Interviewer: The target is a LysR family transcriptional regulator from Bacillota.

Its sequence is MREDLELYKIFHTVAFYKNISHAAESLYISQPAVSKSIKKLETLLDVKLFSRGSKGVILTAEGKIFYEYIQKALHIIADGENVLTELKNKKQGMITIGVSTVLCKYFLLSHLKPFMKQYPEIKIKIINNTTFDTLKNIDQGMIDFGIVSRPFNISPYTFVKLADIQDIFVAEKEYLDSLQIVEPNDIFSKGIFMLLESDNITRQYIDQFLLENNIFIKPEVEINTMDFLIEFAKIGLGITVAIRNFVEKDLTEGTLIEIPVSPPMPTRTVGIIYDKKRTLSIATETFLSYLQSHVLN

The starting minibinder, 76 residues long, is MKYRYIPVPFLFADGTPSDSSDPDLAIVTFSEAARNSSRLRRILRFLRRKGFAPIGFDEDTNTYYFVFDEEYLRQQ

Where does it sit?

Designer: Its first strand pairs with the target's backbone from Glu220 to Asn224, and its first helix covers a hydrophobic patch around the target's Phe228, Phe232 and Leu237. Every residue numbered above 76 belongs to the target. All structures and outcomes here come from computation, with no assay behind them.

Interviewer: Each trial starts from the best design so far, the incumbent, and is compared with it. What would you expect from S20D+F52R?

Designer: Expect much weaker binding, with no reliable pose. The binder's Ser20 hydrogen-bonds to Glu197, which aspartate could repel, and Phe52 rests against Phe228, where arginine would bring charge into a hydrophobic contact. Either replacement could be responsible.

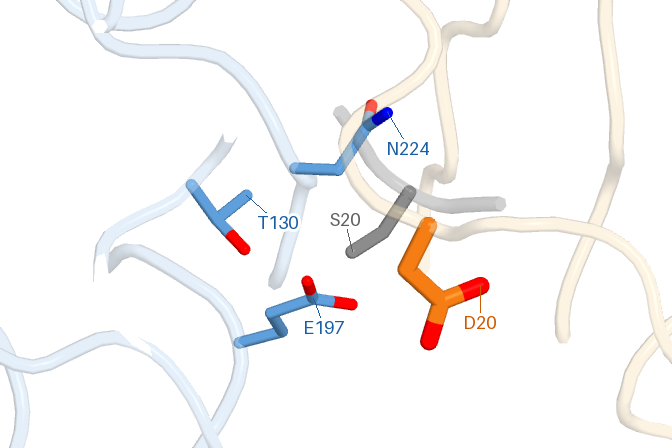
S20D is overlaid on the earlier pose near target Thr130, Glu197 and Asn224, with the old side chain gray, the new one orange and target residues blue. Dashes in these pictures mark polar contacts in a single prediction; only those that persist from model to model count as bonds in the text.

Interviewer: Could F30M+L47I cost the binder some of its grip?

Designer: No, the predicted grip stays about as before, and the incumbent stands. Methionine meets Val221 as phenylalanine does. Ile47 keeps the Phe228 contact and adds Phe232, while a shifted pose brings the binder's Lys50 against Phe228. Both replacements stay hydrophobic, which may be why the pair is tolerated.

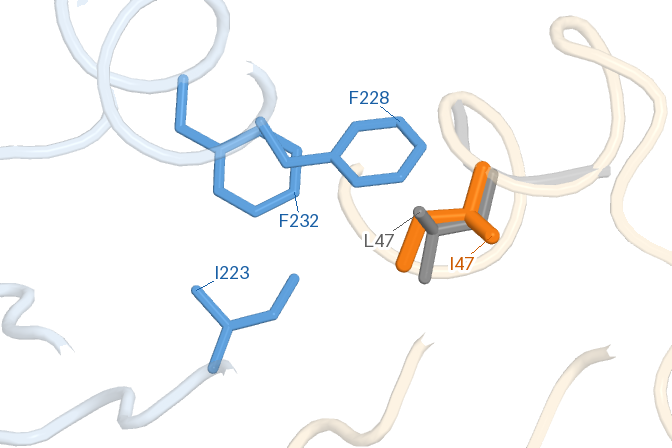
L47I is shown near target Ile223, Phe228 and Phe232, with the old binder laid onto the new pose.

Interviewer: Is the D19N+S21G+F46Y+L47I variant a stronger binder?

Designer: Yes, it is predicted to be stronger, and it becomes the incumbent. Tyr46 retains the ring's packing against Phe228, Glu231 and Phe232 and adds a hydrogen bond to Glu231. Asn19 removes a negative charge near Asp133, plausibly easing repulsion. Ile47 again reaches Phe232, and Lys50 meets Phe228 as the pose moves. Gly21 gives up serine's hydrogen bond to the Asn128 backbone and most of its packing. No single replacement can take the credit.

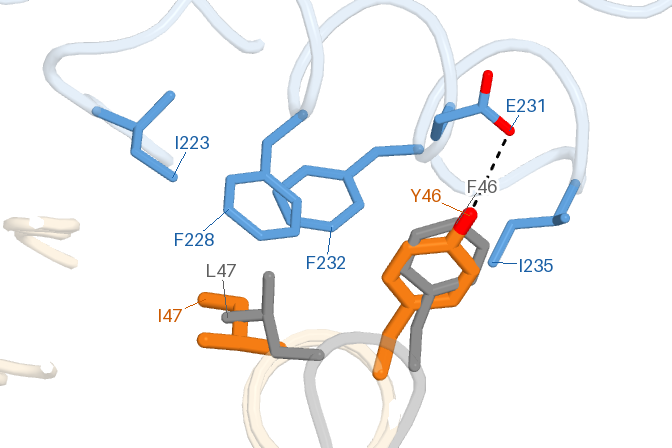
F46Y and L47I are shown with target Phe228, Glu231, Phe232 and Ile235.

Interviewer: Tell me what F30M+S31N does to affinity.

Designer: It lowers predicted affinity, so neither is kept. Met30 still touches Val221, and Asn31 preserves serine's backbone pairing with Glu220 while adding a hydrogen bond to the Pro219 backbone. The pose moves, but the contacts don't explain the loss.

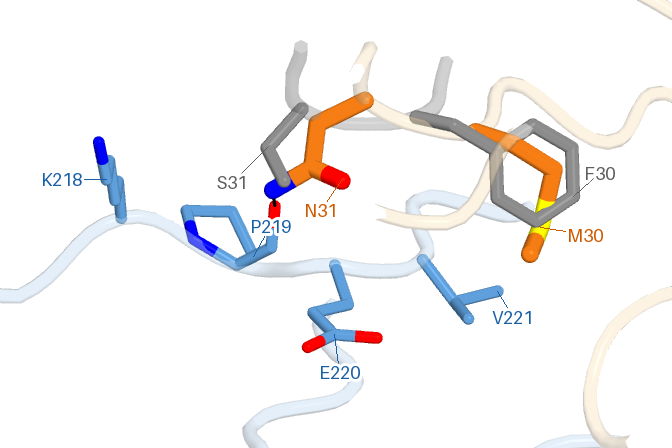
S31N and F30M are shown with target Pro219, Glu220 and Val221.

Interviewer: What happens to binding if we go with V28T+R39K?

Designer: Modelled binding gets far weaker, and no dependable pose emerges. The binder's Arg39 lies against Ile192 and Leu237, forms a salt bridge with Glu220 and hydrogen-bonds to the Leu237 backbone. Lysine keeps the charge but lacks the branched guanidinium group that may serve both polar partners at once. Threonine also puts a hydroxyl where Val28 meets the hydrophobic Ile223.

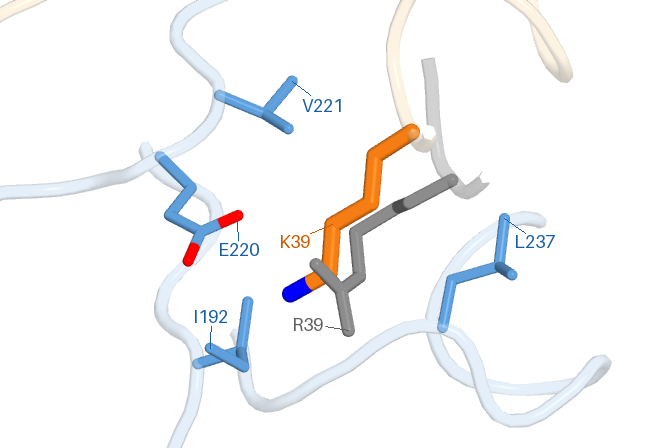
R39K is overlaid on the earlier pose beside target Ile192, Glu220 and Leu237.

Interviewer: What would you expect if R39H+Y46K were applied?

Designer: Expect much weaker binding. His39 retains the packing with Ile192 and Leu237 but loses the salt bridge and hydrogen bond. Lys46 touches Phe232 and Ile235, giving up tyrosine's contacts with Phe228 and Glu231. In the altered pose, the binder's Phe30 leaves Val221 and Ile43 leaves Leu237. A new salt bridge from Lys50 to Glu231 apparently cannot compensate.

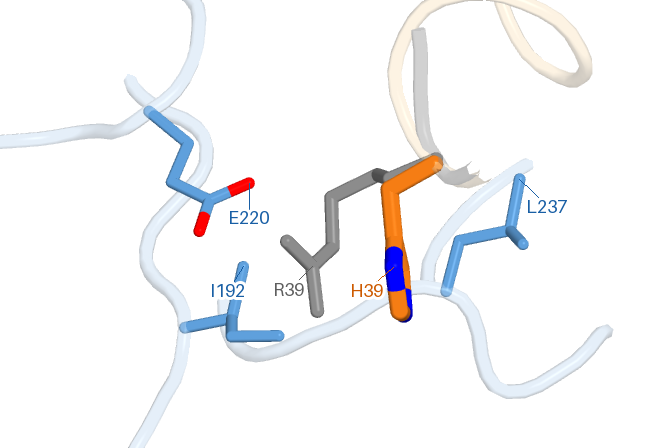
R39H is shown near target Ile192, Glu220 and Leu237, with the old binder laid onto the new pose.

Interviewer: Could A13T+F30I+A34H+Y46L cost the binder some grip?

Designer: Yes, the computed grip loosens sharply. Ile30 loses Val221, His34 loses alanine's contact with Glu220, and Leu46 keeps the packing partners but cannot hydrogen-bond to Glu231 through its side chain. Arg39 also stops packing against Leu237 as the binder shifts. Position 13 loses only a glancing touch on Asn129, so the other changes seem likelier causes.

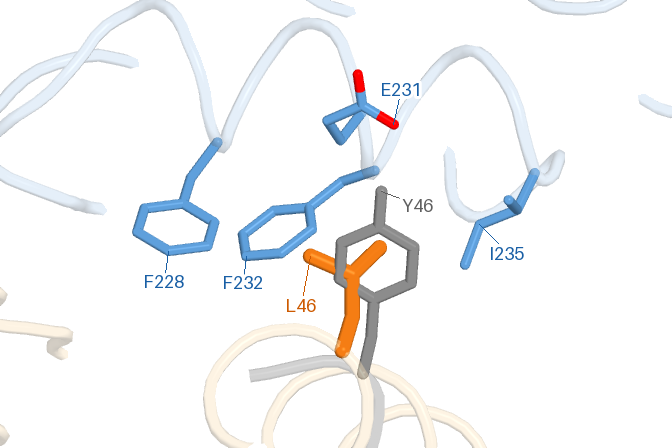
Y46L is shown with target Phe228, Glu231, Phe232 and Ile235.

Interviewer: Is the D14E+P23I variant a stronger binder?

Designer: No, it's predicted to be weaker. Neither acid at binder position 14 holds a lasting contact, and Ile23 loses only proline's faint touch on Asn128. The contacts explain little, though removing proline's rigid ring might unsettle the loop.

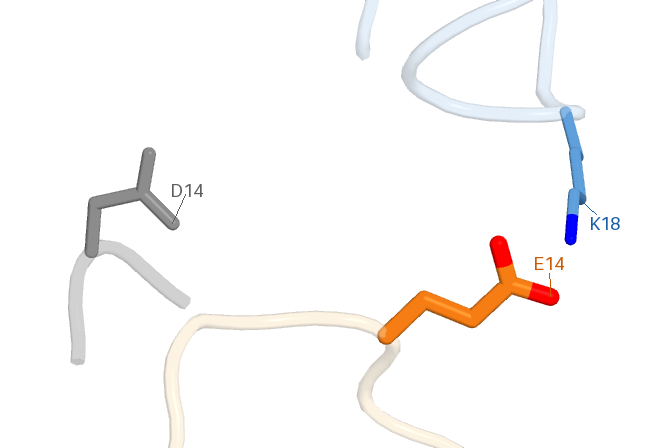
D14E is shown near target Lys18, with the old binder laid onto the new pose.

Interviewer: Tell me what S20Y+I27Y+S31K+Y46Q does to affinity.

Designer: It lowers predicted affinity greatly and leaves the placement uncertain. The binder's Ile27 and Ser31 pair with the backbone at Asn224 and Glu220, and larger side chains might disturb that pairing. Tyrosine adds bulk where Ser20 skims Thr130 and Glu197, while Gln46 takes the aromatic ring off Phe228 and Phe232. These effects can't be separated.

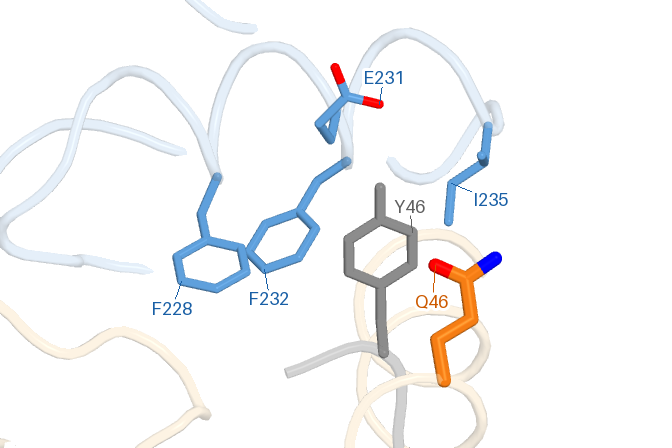
Y46Q is overlaid on the earlier pose beside target Phe228, Glu231 and Phe232.

Interviewer: What happens to binding with I43F+I47V?

Designer: It gets far weaker in the prediction, with no trustworthy pose. The binder's Ile43 fits among Val221, Phe232 and Leu237, where phenylalanine may be too bulky. Valine shortens the side chain that reaches Phe228 and Phe232 from position 47. Shape seems to matter here along with hydrophobicity.

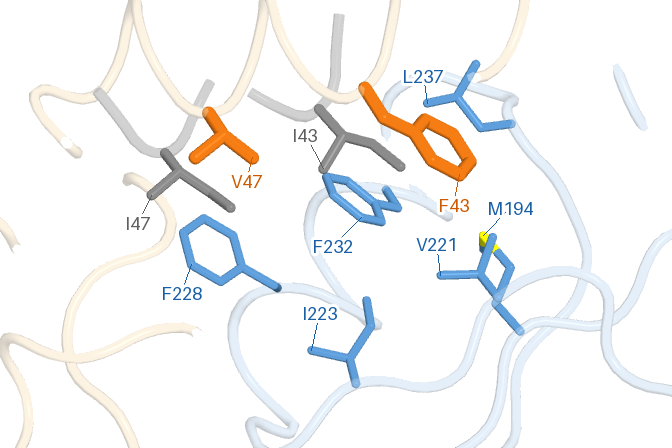
I43F and I47V are shown with target Val221, Phe228, Phe232 and Leu237.

Interviewer: What would you expect from A26P+F30I+S31L+R39Y?

Designer: Expect much weaker binding, without a well-defined complex. The binder's Ala26 only brushes Asn224 and Phe228, but proline could distort its strand. Ile30 and Leu31 reshape the side chains at Val221 and Glu220, and tyrosine cannot reproduce Arg39's salt bridge. Any of these may contribute.

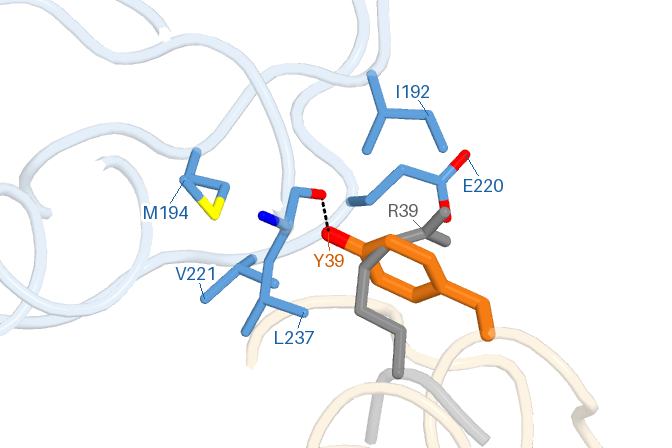
R39Y is shown with target Ile192, Glu220, Val221 and Leu237.

Interviewer: Could V28D+F30L+R39I+I43M cost the binder some grip?

Designer: Yes, the modelled grip loosens severely, and no pose is convincing. Judging from the old contacts, Asp28 would put charge against Ile223, and Ile39 would forfeit the salt bridge to Glu220. Leu30 and Met43 might also alter the packing around Val221.

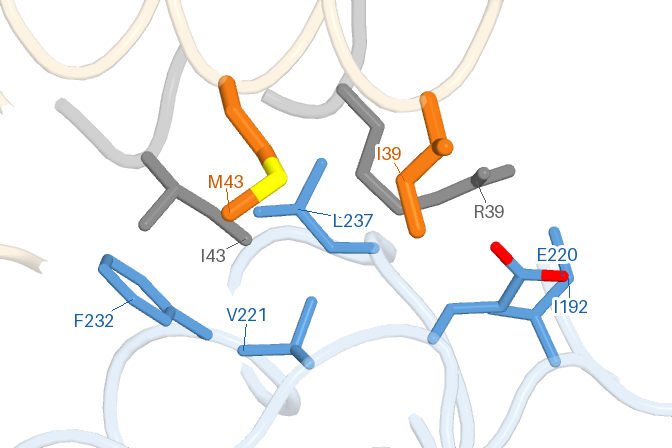
R39I and I43M are shown with target Ile192, Glu220, Val221, Phe232 and Leu237.

Interviewer: Is F12L+S31M+A34G+I43V a stronger binder?

Designer: No, it's computed to be weaker. Val43 keeps Phe232 but loses Val221 and Leu237, and Gly34 hardly reaches Glu220. Those losses may outweigh the gains in the shifted pose, where Met31 adds packing with Pro219 and Glu222 and Pro23 settles against Asn128. Position 12 merely trades faint contacts.

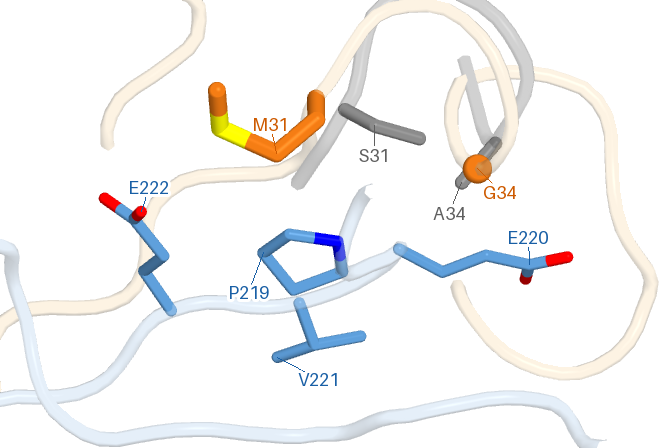
S31M and A34G are shown along target Pro219 to Glu222, with the old binder laid onto the new pose.

Interviewer: Tell me what A26L+A34Y does to affinity.

Designer: It lowers the predicted affinity. Both larger side chains find packing, Leu26 with Ile223 and Phe228, and Tyr34 with Val221 as well as Glu220. Ser31 also gains a hydrogen bond to Glu220. But the binder moves: Arg39 loses Ile192 and its salt bridge, and Ile43 loses Val221. The new contacts appear to displace more valuable ones.

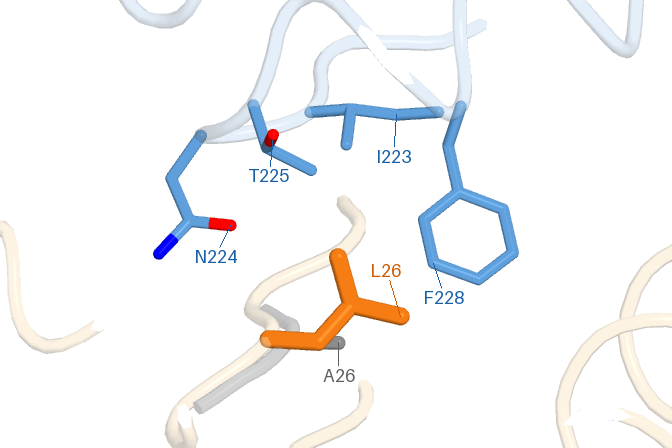
A26L is shown near target Ile223, Asn224 and Phe228, with the old binder laid onto the new pose.

Interviewer: What happens to binding if we go with V8L+S18I?

Designer: Predicted binding improves greatly, and this becomes the incumbent. Neither new side chain holds a steady contact, and the binder's Ser18 gives up a hydrogen bond to Asp133. As the pose shifts, though, Ser20 regains its hydrogen bonds to Glu197 and, through its backbone, Asn224. The benefit may be indirect, through a better-placed loop, and can't be assigned to either replacement alone.

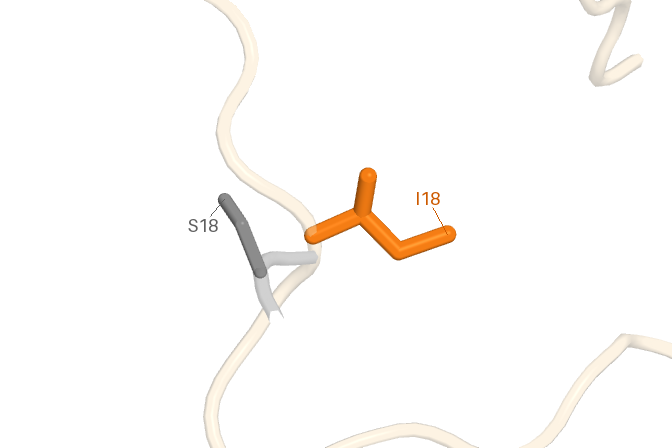
S18I is shown with the old binder laid onto the new pose and no target residue close enough to draw.

Interviewer: What would you expect if F30L+F52M were applied?

Designer: Expect much weaker binding. Leu30 still meets Val221, Met52 still meets Phe228, and the binder's Ala26 gains packing against Phe228, so the contacts don't account for it. One or both rings may fill the space better or support the binder's own fold.

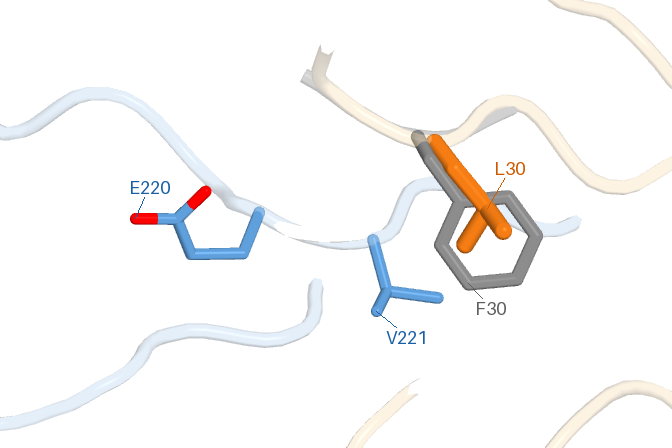
F30L is shown near target Glu220 and Val221, with the old binder laid onto the new pose.

Interviewer: Could T16S+L25V cost the binder some grip?

Designer: No, the predicted grip is roughly unchanged, and the incumbent stays. Binder position 25 hydrogen-bonds to Asn224 through its backbone, which valine preserves. Ser16 loses threonine's hydrogen bond to the target's Lys18, with no evident net cost.

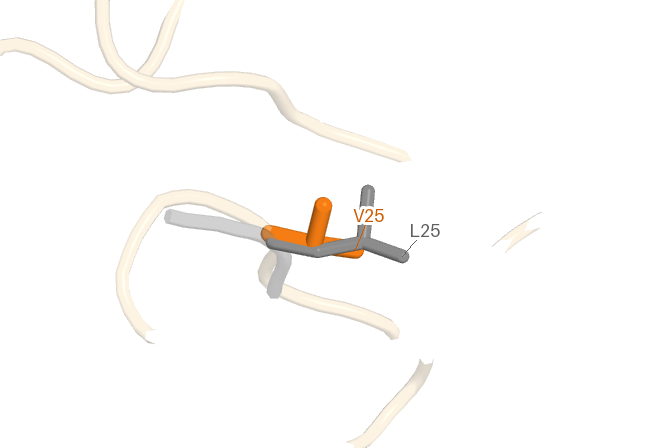
L25V is shown with no target residue close enough to draw.

Interviewer: Which design is best overall?

Designer: The one carrying V8L+S18I+D19N+S21G+F46Y+L47I, which has a confidently modelled interface and is predicted to bind far better than the start.

Its sequence is MKYRYIPLPFLFADGTPINSGDPDLAIVTFSEAARNSSRLRRILRYIRRKGFAPIGFDEDTNTYYFVFDEEYLRQQ

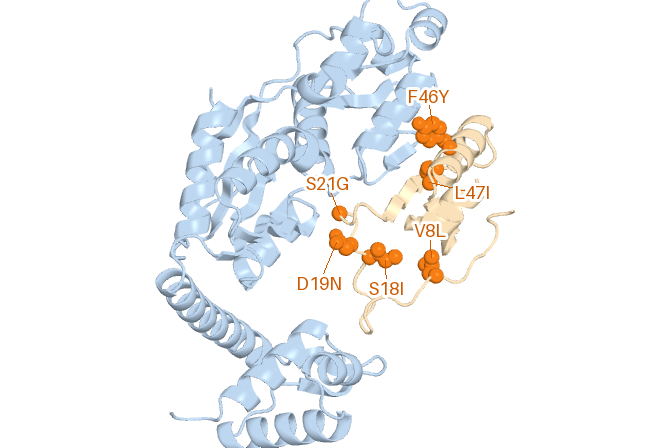
The final complex is shown with the target pale blue, the binder pale orange and side chains that differ from the start as orange spheres.

Interviewer: So what does this target want from a binder?

Designer: The predictions favor backbone pairing from binder positions 27 to 31 along the target's Glu220 to Asn224, with hydrophobic Val28 and Phe30 against Ile223 and Val221. On the helix, they favor arginine at 39 to link Glu220 and Leu237, isoleucines at 43 and 47 to fit the hydrophobic patch, and tyrosine at 46 to combine aromatic packing with a hydrogen bond to Glu231. Phe52 adds a ring against Phe228. In the loop, they favor Ser20 placed to reach Glu197 and Asn224, and perhaps a neutral residue at 19 near Asp133.

Because the replacements come in groups, each preference is an inference. Taken together, the predictions argue against replacing Arg39, resizing Ile43 or Ala34, enlarging Ser31, removing the rings at 46 and 52, or putting charge at 28, 46 or 52. They also argue against buying extra contacts at the expense of those that Arg39 and Ile43 already make.